# Side-Chain Swaps at an Antibody Interface with a DUF424 Family Protein

Target, a DUF424 family protein from Candidatus Woesearchaeota archaeon (possibly one domain of it): MFYYKIHESHAGYLIAACDKSICGKTLKSKGLEFHVNPRFYKDKTASPTQMKKLLQIASSANLIGKDVVQLAVDLGLIDKENVIKIQGIPHAQVVVVQL

Starting antibody Fv, with heavy-chain residues marked H: and light-chain residues marked L:, each chain numbered sequentially: VH: EVQLQESGPSLVKPSQTLSLTCSVTGDSVDDHPWSWIRKFPGNKLEYMGYIVLDDLSIYHPSLKSRISITRDTSKNQYYLQLNSVTTEDTATYYCARLNLEYWGQGTSVTVSS VL: DIVLTQSPATLSVTPGDSVSLSCRASQSVYSRLHWYQQKSHESPRLLIKYASTLLSGIPSRFSGSGSGTDFTLSINSVETEDFGMYFCQQNFGKPPTFGGGTKLEIK

Here is the predicted structure of the unmutated complex.
């Protein structure tokens, strides 16, 4: 299960999504600090099947968490070489080109 | 293999509600977002909206106050409801899977007294 | 809304001619621009997805190019079955939108 929030812009949707287990945590790695901010990531919940449909309508996505990033990799949405890790937790930002 | 079929009335009076059904075979309505598109006289196409989740449908801004797109996964169908129609809603209505690779055959709807 | 402007509105040609149809977006849609053909009394048919990817079963005389705001559908050596309406459509922005269409007709 994931948390997600849809951020609307003039040109489309940014889907912010995270694994439920890490929402609200602050991740630290080599002087880098990343807060998994509930105001940015948490509005509703989604199963993996629901997240796949949400990603199909996105113009871009901001994903953090092992499971949500793996889902996007499995869908061919991102290359795994473009995933960064913060405290061992995968993070990716993508422009959704094709699903 | 994926097939979509529109059904509903061909004539609706002004101020009434237009209701259309899309029946899907060869795919599950739960597995994809699904769209409604219409073609006006004069060959203009309008993307009316699509359903993503039971509680998430996205609509063209000009229709937002009077459109509803819903689904019933047990019947493998999804629906269009357009309230308060006028003669300007006369069009051919198509259902389609979100990426528009699969379309129904279209159903012609006339709004007239 | 992202406005797609297609030009020309009508293109009259003889079979065998090569043609280009233009679609211009009011803002960048990256490569999320798709081309459809619609003949009389038929549903639209997807020809090209993501600006340049030809769908299976579509003749190789069709090709697409462009990114950002300027897109072109090309037909090399038009055949009689190619006459009809051509639409571009973007699905980057909300809502998805169609261009006004180009009618390809026999001269």
């Amino acid at each position: 299960m994931f948390y997600y929030k849809i951020h609307e812009s003039h040109a489309g949707y940014l889907i912010a999504a995270c694994d439920k287990s890490i929402c609200g945590k602050t991740l630290k790695s080599k002087g880098l600090e990343f807060h998994v901010n509930p105001r940015f990531y948490k509005d509703k919940t989604a199963s993996p099947t629901q997240m796949k449909k949400l990603l199909q309508i996105a113009s871009s996505a901001n994903l953090i968490g092992k499971d949500v990033v793996q889902l996007a990799v499995d869908l061919g949405l991102i290359d795994k070489e473009n995933v960064i890790k913060i405290q061992g937790i995968p993070h990716a930002q993508v422009v959704v080109v094709q699903l | 293999e994926v097939q979509l079929q529109e059904s509903g009335p061909s004539l609706v009076k002004p101020s009434q509600t237009l209701s259309l059904t899309c029946s899907v075979t060869g795919d599950s309505v739960d597995d994809h977002p699904w769209s409604w598109i219409r073609k006006f006289p004069g060959n203009k196409l309008e993307y009316m909206g699509y359903i993503v989740l039971d509680d998430l449908s996205i609509y063209h801004p000009s229709l937002k106050s009077r459109i509803s797109i819903t689904r019933d996964t047990s019947k493998n169908q999804y629906y269009l409801q357009l309230n308060s129609v006028t003669t300007e809603d006369t069009a051919t209505y198509y259902c389609a899977r979100l990426n528009l690779e699969y379309w129904g055959q279209g159903t012609s709807v006339t709004v007239s007294s | 809304d992202i406005v797609l402007t297609q030009s020309p509105a009508t293109l009259s040609v003889t079979p065998g001619d090569s043609v280009s149809l233009s679609c211009r977006a009011s803002q960048s849609v990256y490569s999320r621009l798709h081309w459809y053909q619609q003949k009389s009394h038929e549903s639209p048919r997807l020809l090209i997805k993501y600006a340049s990817t030809l769908l299976s079963g579509i003749p190789s005389r069709f090709s697409g190019s462009g990114s950002g705001t300027d897109f072109t559908l090309s037909i090399n050596s038009v055949e009689t079955e190619d006459f009809g309406m051509y639409f571009c459509q973007q699905n980057f922005g909300k809502p998805p939108t169609f261009g006004g269409g180009t009618k390809l007709e026999i001269k």

Structures and binding effects alike are computed here; none has been measured.

## H:Y50E

The first mutant swaps the tyrosine at H:50, in CDR-H2, for glutamate. Predicted binding stays about the same, so the working design keeps H:Y50.

The tyrosine packs against target I57, while the glutamate only grazes it. Nearby, H:L53 gains contact with target K53, and H:I58 gains contact with target I57. These new hydrophobic contacts may offset what the aromatic ring gave up.

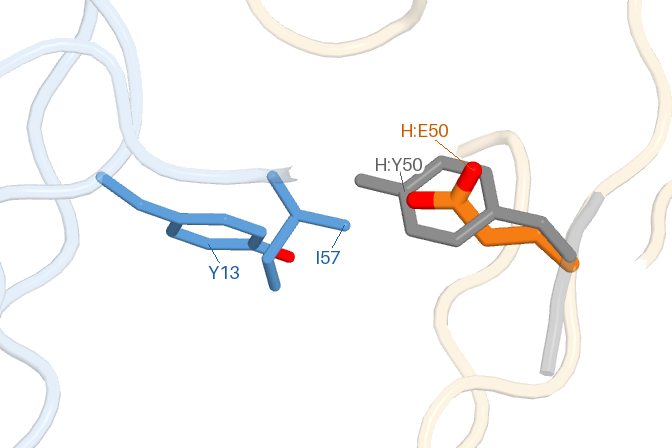
Close-up of H:Y50E with target Y13 and I57; the old side chain is gray, the new one orange and the target residues blue. In every panel, a dashed line is a polar contact in that particular model; the text goes by what most predictions agree on, which may be fewer bonds.

## L:P96Y

In CDR-L3, this mutant replaces the proline at L:96 with tyrosine. It is predicted to bind better than the working design, and the swap is carried forward.

L:P96 has no lasting contact with the target. L:Y96 reaches far enough to touch target Q56 and I57, though only lightly. A likely reason for the gain is size: a large aromatic side chain can offer some surface to I57 where proline offers none.

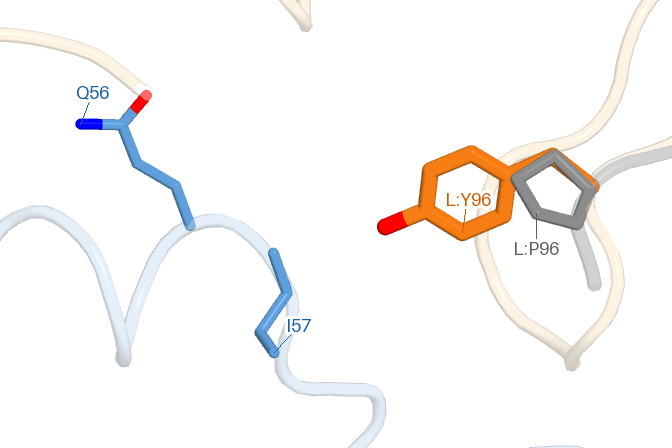
Close-up of L:P96Y with target Q56 and I57.

## L:R32N

Next, the arginine at L:32, in CDR-L1, becomes asparagine. Predicted binding is stronger again, and L:N32 joins L:Y96 in the working design.

The arginine side chain hydrogen-bonds to the backbone of target Q56, A58 and V96, and packs against V96 and V97. The asparagine bonds instead to the backbone of target V97 and to Q98, which it also packs against. Around it, L:Y30 moves from target V95 and V97 onto V96, L:F92 gains V96, and L:S31 loses a bond to the backbone of V97.

Counted simply, that is not an obvious improvement. One possibility is that a short, uncharged polar side chain suits polar Q98 better than a long charged one does.

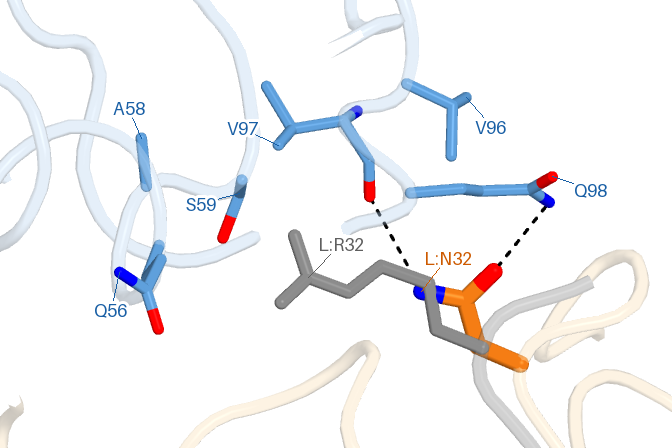
Close-up of L:R32N with target Q56, A58, S59, V96, V97 and Q98.

## H:L98V

This mutant trims the leucine at H:98, in CDR-H3, to valine. The model sees no real difference in binding, and H:L98 stays for now.

Leucine packs on target Q56; valine makes only light contact with Q56 and I57. Meanwhile H:P33 picks up a contact with target I57. Both side chains are hydrophobic, and the smaller one seems to be tolerated here.

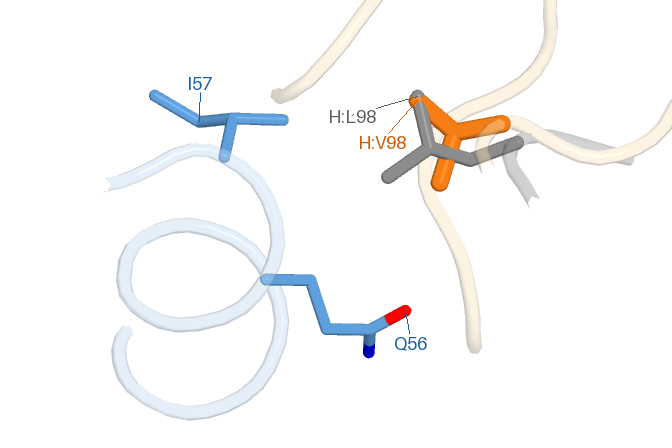
Close-up of H:L98V with target Q56 and I57.

## L:G93D

Here the glycine at L:93, in CDR-L3, becomes aspartate. This mutant is predicted to bind far worse, and it is set aside.

At the position itself little seems to happen: glycine grazes target A11, and aspartate grazes H10 and A11. The losses lie elsewhere. H:L98 no longer packs on target Q56, L:Y30 leaves V96, and L:N32 loses its bond to the backbone of V97. A new hydrogen bond from the backbone of H:V52 to target K53 does not make up for them. Aspartate brings bulk and charge where glycine has neither, which may disturb how the rest of the light chain settles.

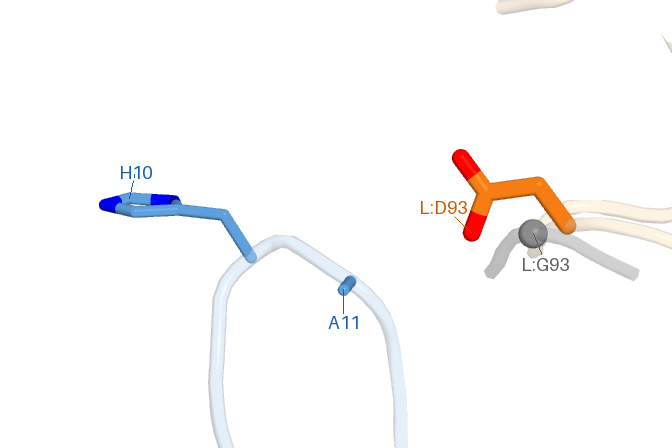
Close-up of L:G93D with target H10 and A11.

## H:N99G

The asparagine at H:99, in CDR-H3, is swapped for glycine. Predicted binding is essentially unchanged, so the asparagine remains.

Neither residue has a lasting contact with the target, which fits the flat result. The one difference nearby is that L:F92 now packs on target S59.

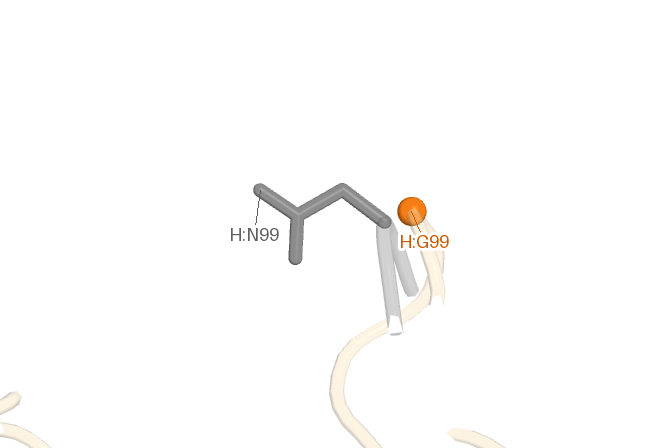
Close-up of H:N99G, where no target residue is close enough to be drawn.

## H:Y50F, H:V52F, H:D55A and H:I58V

Four CDR-H2 swaps arrive together: tyrosine to phenylalanine at H:50, valine to phenylalanine at H:52, aspartate to alanine at H:55, and isoleucine to valine at H:58. Binding is predicted to be far worse, and none is kept.

In the working design, H:Y50 packs on target I57, H:V52 on K53, L54 and I57, and H:I58 on Y13, while H:D55 forms a salt bridge with K44. Alanine has no charge with which to keep that bridge. For the mutant, the model finds no placement reliable enough to read contacts from, and with four swaps at once the blame cannot be assigned.

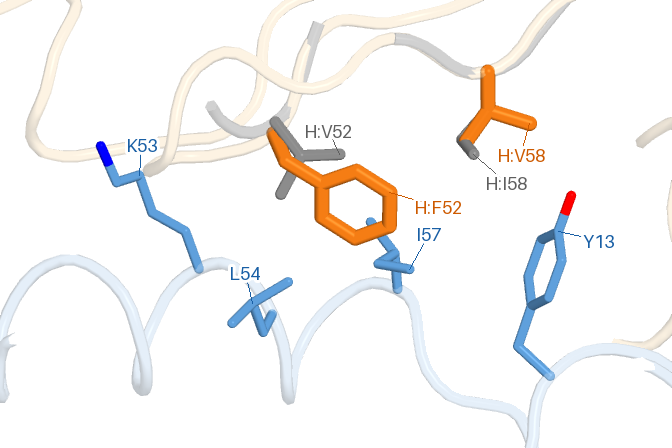
Close-up of H:V52F and H:I58V, laid onto the earlier design's pose, with target Y13, K53, L54 and I57.

## L:Y96W

Back in CDR-L3, the tyrosine at L:96 is exchanged for tryptophan. The computed binding hardly moves, and L:Y96 stays.

Tyrosine touches target I57 lightly, whereas tryptophan packs on it properly. That fuller contact earns no predicted gain. Either large aromatic side chain appears to serve at this position.

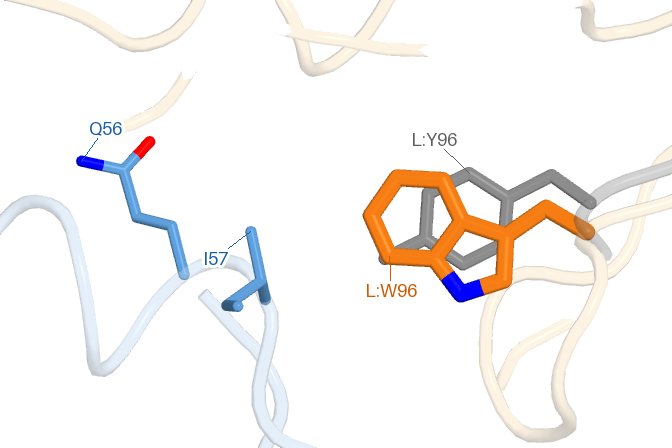
Close-up of L:Y96W with target Q56 and I57.

## L:N32L

This mutant puts leucine in place of the asparagine at L:32. It is predicted to bind worse, and the asparagine is retained.

L:N32 bonds to the backbone of target V97 and to the side chain of Q98, and packs on Q98. Leucine packs on V96 and Q98 but makes neither hydrogen bond, since its side chain is purely hydrocarbon. L:F92 gains contact with target S59, yet the lost polar contacts probably matter more.

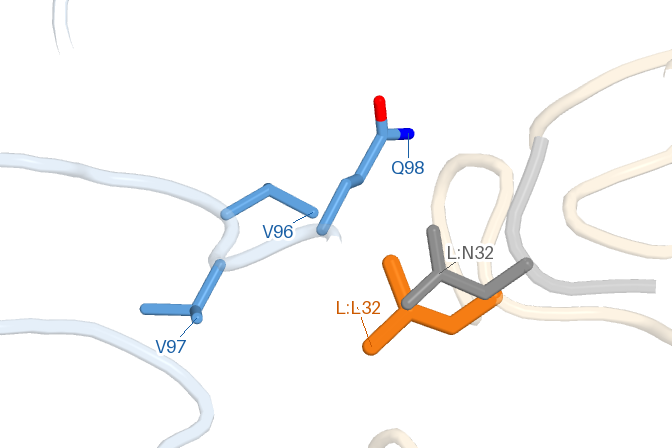
Close-up of L:N32L with target V96, V97 and Q98.

## H:V52A

In CDR-H2, the valine at H:52 is cut back to alanine. Predicted binding is far weaker, and the valine stays.

Valine packs against target K53, L54 and I57. With alanine, the model no longer settles on a dependable pose, so there are no new contacts to compare. Alanine is probably too small to fill the space between these three residues.

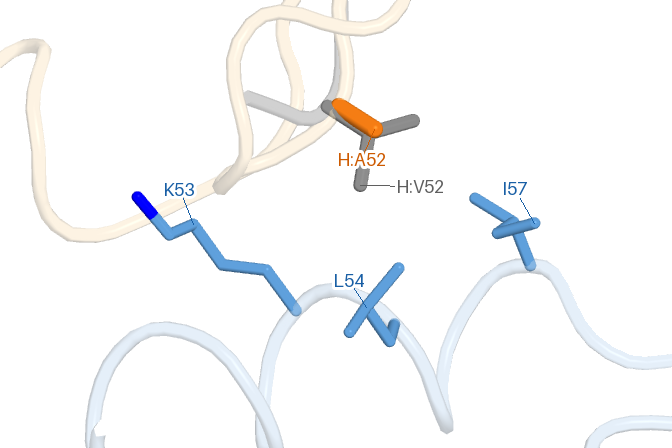
Close-up of H:V52A, laid onto the earlier design's pose, with target K53, L54 and I57.

## H:V29I, H:D54E, H:L98V and L:K94Q

This mutant combines valine to isoleucine at H:29 in CDR-H1, aspartate to glutamate at H:54 in CDR-H2, leucine to valine at H:98 in CDR-H3, and lysine to glutamine at L:94 in CDR-L3. It is predicted to bind better, and all four swaps enter the working design.

H:29 and H:54 have no lasting target contact before or after. H:V98 grazes target Q56 and I57 where leucine packed on Q56, and L:Q94 still packs on Y13, now without a positive charge. Elsewhere, H:P33 gains target I57, H:L53 gains K53 and L:F92 gains S59.

H:L98V made no difference alone, so the gain probably needs at least one of the other swaps. Which one, the contacts do not say.

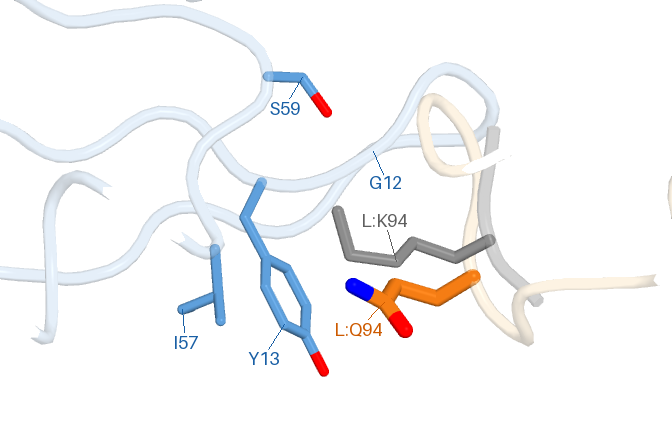
Close-up of L:K94Q with target G12, Y13, I57 and S59.

## L:F92W

The phenylalanine at L:92, in CDR-L3, becomes tryptophan. Predicted binding is level with the working design, which keeps L:F92.

Phenylalanine packs on target A11 and S59, and the residue's backbone hydrogen-bonds to S59. Tryptophan keeps the bond and the S59 contact but trades A11 for V96. An aromatic side chain remains in place, which may be why little changes.

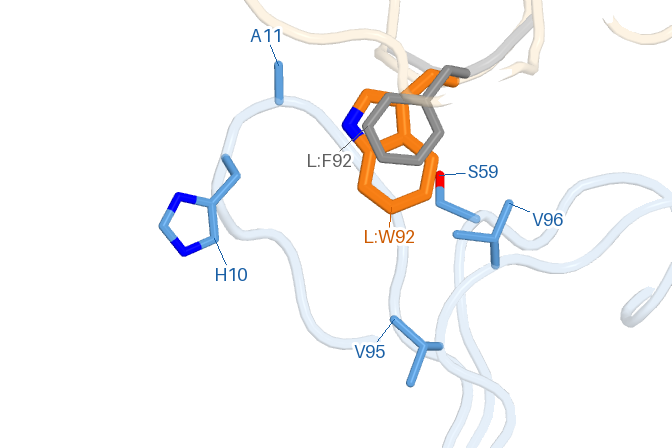
Close-up of L:F92W with target H10, A11, S59, V95 and V96.

## L:Y96V

Position L:96 is tested again, this time with valine replacing tyrosine. The mutant is predicted to bind worse, and the tyrosine stays.

The light touch on target I57 disappears, and valine makes no lasting contact of its own. It is hydrophobic but much smaller than tyrosine, so it may simply fall short.

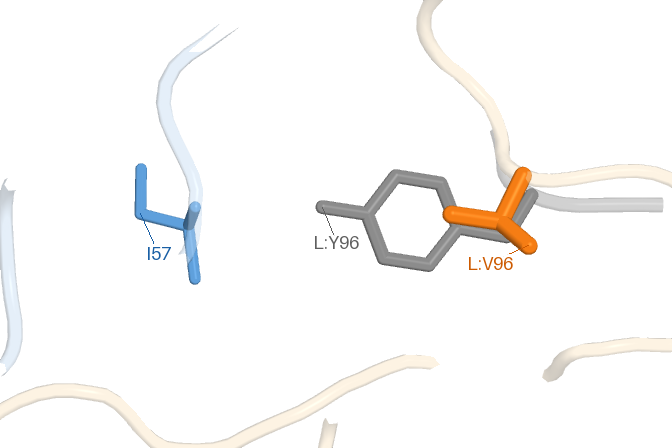
Close-up of L:Y96V with target I57.

## H:I58R, L:Y50F, L:G93R and L:Q94L

Four more swaps come as a set: isoleucine to arginine at H:58 in CDR-H2, tyrosine to phenylalanine at L:50 in CDR-L2, and, in CDR-L3, glycine to arginine at L:93 and glutamine to leucine at L:94. Binding is predicted to be far worse, and all four are dropped.

H:R58 and L:L94 still pack on target Y13, as their predecessors did. L:F50 keeps its contacts with Q98 and L99 but, lacking a hydroxyl, loses the side-chain bond to the backbone of L99. L:R93 bonds to the backbone of H10 and packs on that residue, where glycine only grazed A11 and G12. Elsewhere, H:L53 loses target K53 and L:N32 loses its bond to Q98. The set does not reveal which swap costs most.

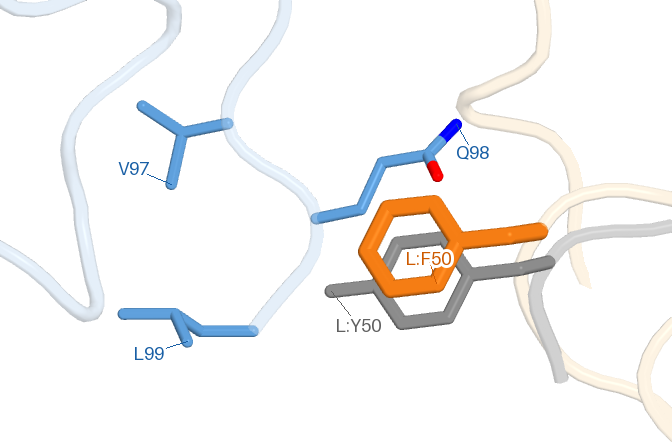
Close-up of L:Y50F with target V97, Q98 and L99.

## H:V52I

The valine at H:52 is now enlarged slightly, to isoleucine. Predicted binding is weaker, so valine holds its place.

Isoleucine still packs on target K53, L54 and I57, just as valine does. The change shows next door, where H:L53 loses its contacts with K53 and L54. The extra bulk may push that neighbor out of place.

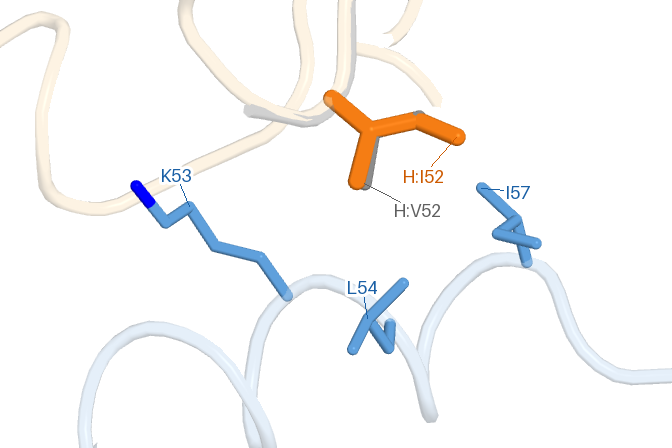
Close-up of H:V52I with target K53, L54 and I57.

## H:V52Y, H:L53N, H:V98M and L:N32G

This mutant joins valine to tyrosine at H:52 and leucine to asparagine at H:53, both in CDR-H2, with valine to methionine at H:98 in CDR-H3 and asparagine to glycine at L:32 in CDR-L1. It is predicted to bind far worse, and nothing is carried over.

In the working design, H:V52 packs on target K53, L54 and I57, H:L53 packs on Q50, K53 and L54, H:V98 grazes Q56 and I57, and L:N32 bonds to Q98. Glycine has no side chain with which to make that last bond. The mutant's own pose is too uncertain to interpret, and the damage cannot be shared out among the swaps.

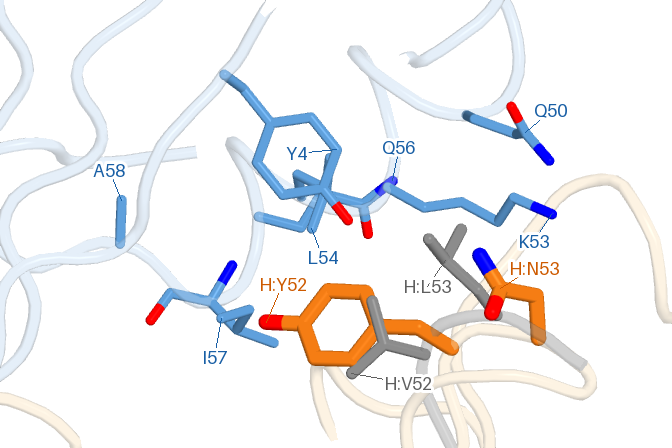
Close-up of H:V52Y and H:L53N, laid onto the earlier design's pose, with target Y4, Q50, K53, L54, Q56, I57 and A58.

## L:Y30P

In CDR-L1, the tyrosine at L:30 gives way to proline. The prediction is a tie, and the tyrosine remains.

Both residues pack on target V96, so the nonpolar contact survives the swap. H:N99 also gains a hydrogen bond to the backbone of target L99, without any clear benefit overall.

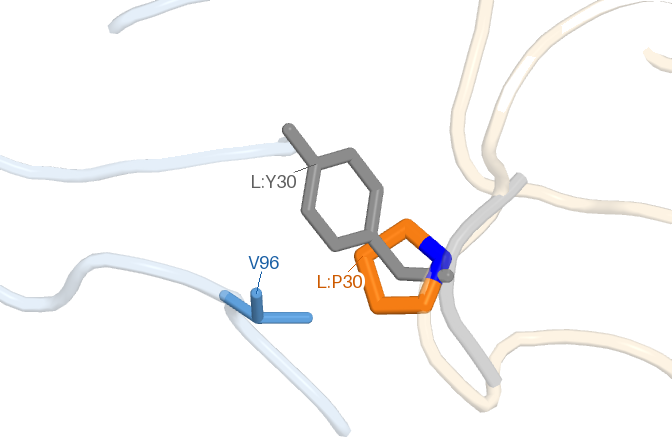
Close-up of L:Y30P with target V96.

## L:Y30K

The same tyrosine is now replaced by lysine. This mutant is predicted to bind far worse, and L:Y30 stays.

Lysine leaves target V96 and merely grazes V95. L:N32 loses its bond to Q98, and L:Y50 loses both its contact with L99 and its bond to that residue's backbone. H:L56 gains target I6, which is not enough to compensate. A positively charged side chain is a poor partner for valines, and that mismatch may unsettle its neighbors.

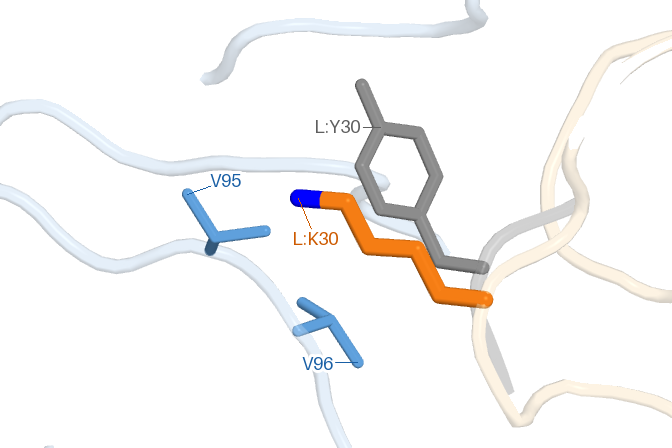
Close-up of L:Y30K with target V95 and V96.

## The resulting design

The best design carries L:P96Y, L:R32N, H:V29I, H:D54E, H:L98V and L:K94Q, and is predicted to bind far better than the starting antibody.

Final sequence: VH: EVQLQESGPSLVKPSQTLSLTCSVTGDSIDDHPWSWIRKFPGNKLEYMGYIVLEDLSIYHPSLKSRISITRDTSKNQYYLQLNSVTTEDTATYYCARVNLEYWGQGTSVTVSS VL: DIVLTQSPATLSVTPGDSVSLSCRASQSVYSNLHWYQQKSHESPRLLIKYASTLLSGIPSRFSGSGSGTDFTLSINSVETEDFGMYFCQQNFGQPYTFGGGTKLEIK

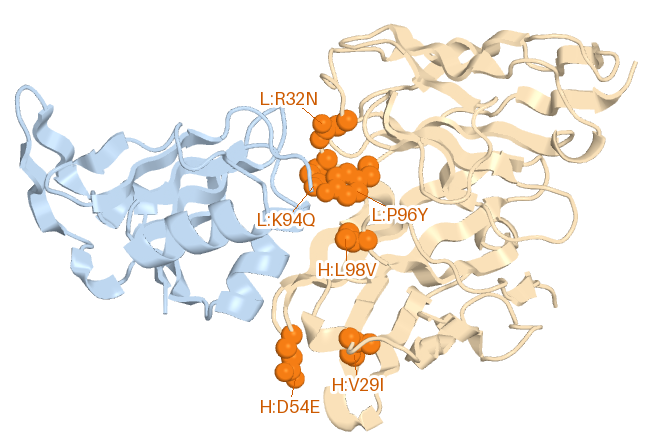
The whole final complex, with the target pale blue, the binder pale orange and the side chains that differ from the start shown as orange spheres.

## What this target wants from a binder

The predictions favor a closely fitted hydrophobic patch on the heavy chain. H:52 is the most demanding position: it faces target K53, L54 and I57 and wants valine. Alanine and isoleucine each do worse alone, and the mutants carrying phenylalanine or tyrosine there also fail, though in company. Beside it, H:L53 covers Q50, K53 and L54, and is best left leucine until a single swap says otherwise. H:D30 pairs its negative charge with K53, a sensible contact to keep, though it is never tested. H:50 and H:98 look more forgiving.

On the light chain, L:32 favors a short polar side chain that can bond to Q98; arginine and leucine both do worse. L:30 wants a nonpolar contact with V96, from tyrosine or proline, and not lysine's charge. L:96 calls for a large aromatic to reach I57, and L:92 accepts either aromatic tried. L:Y50 bonds to the backbone of L99, which makes its hydroxyl worth keeping, although its loss is seen only within a set.

The clearest thing to avoid is a charged side chain at L:93: aspartate fails alone, and arginine appears in a failing set. Glycine is the safer choice there.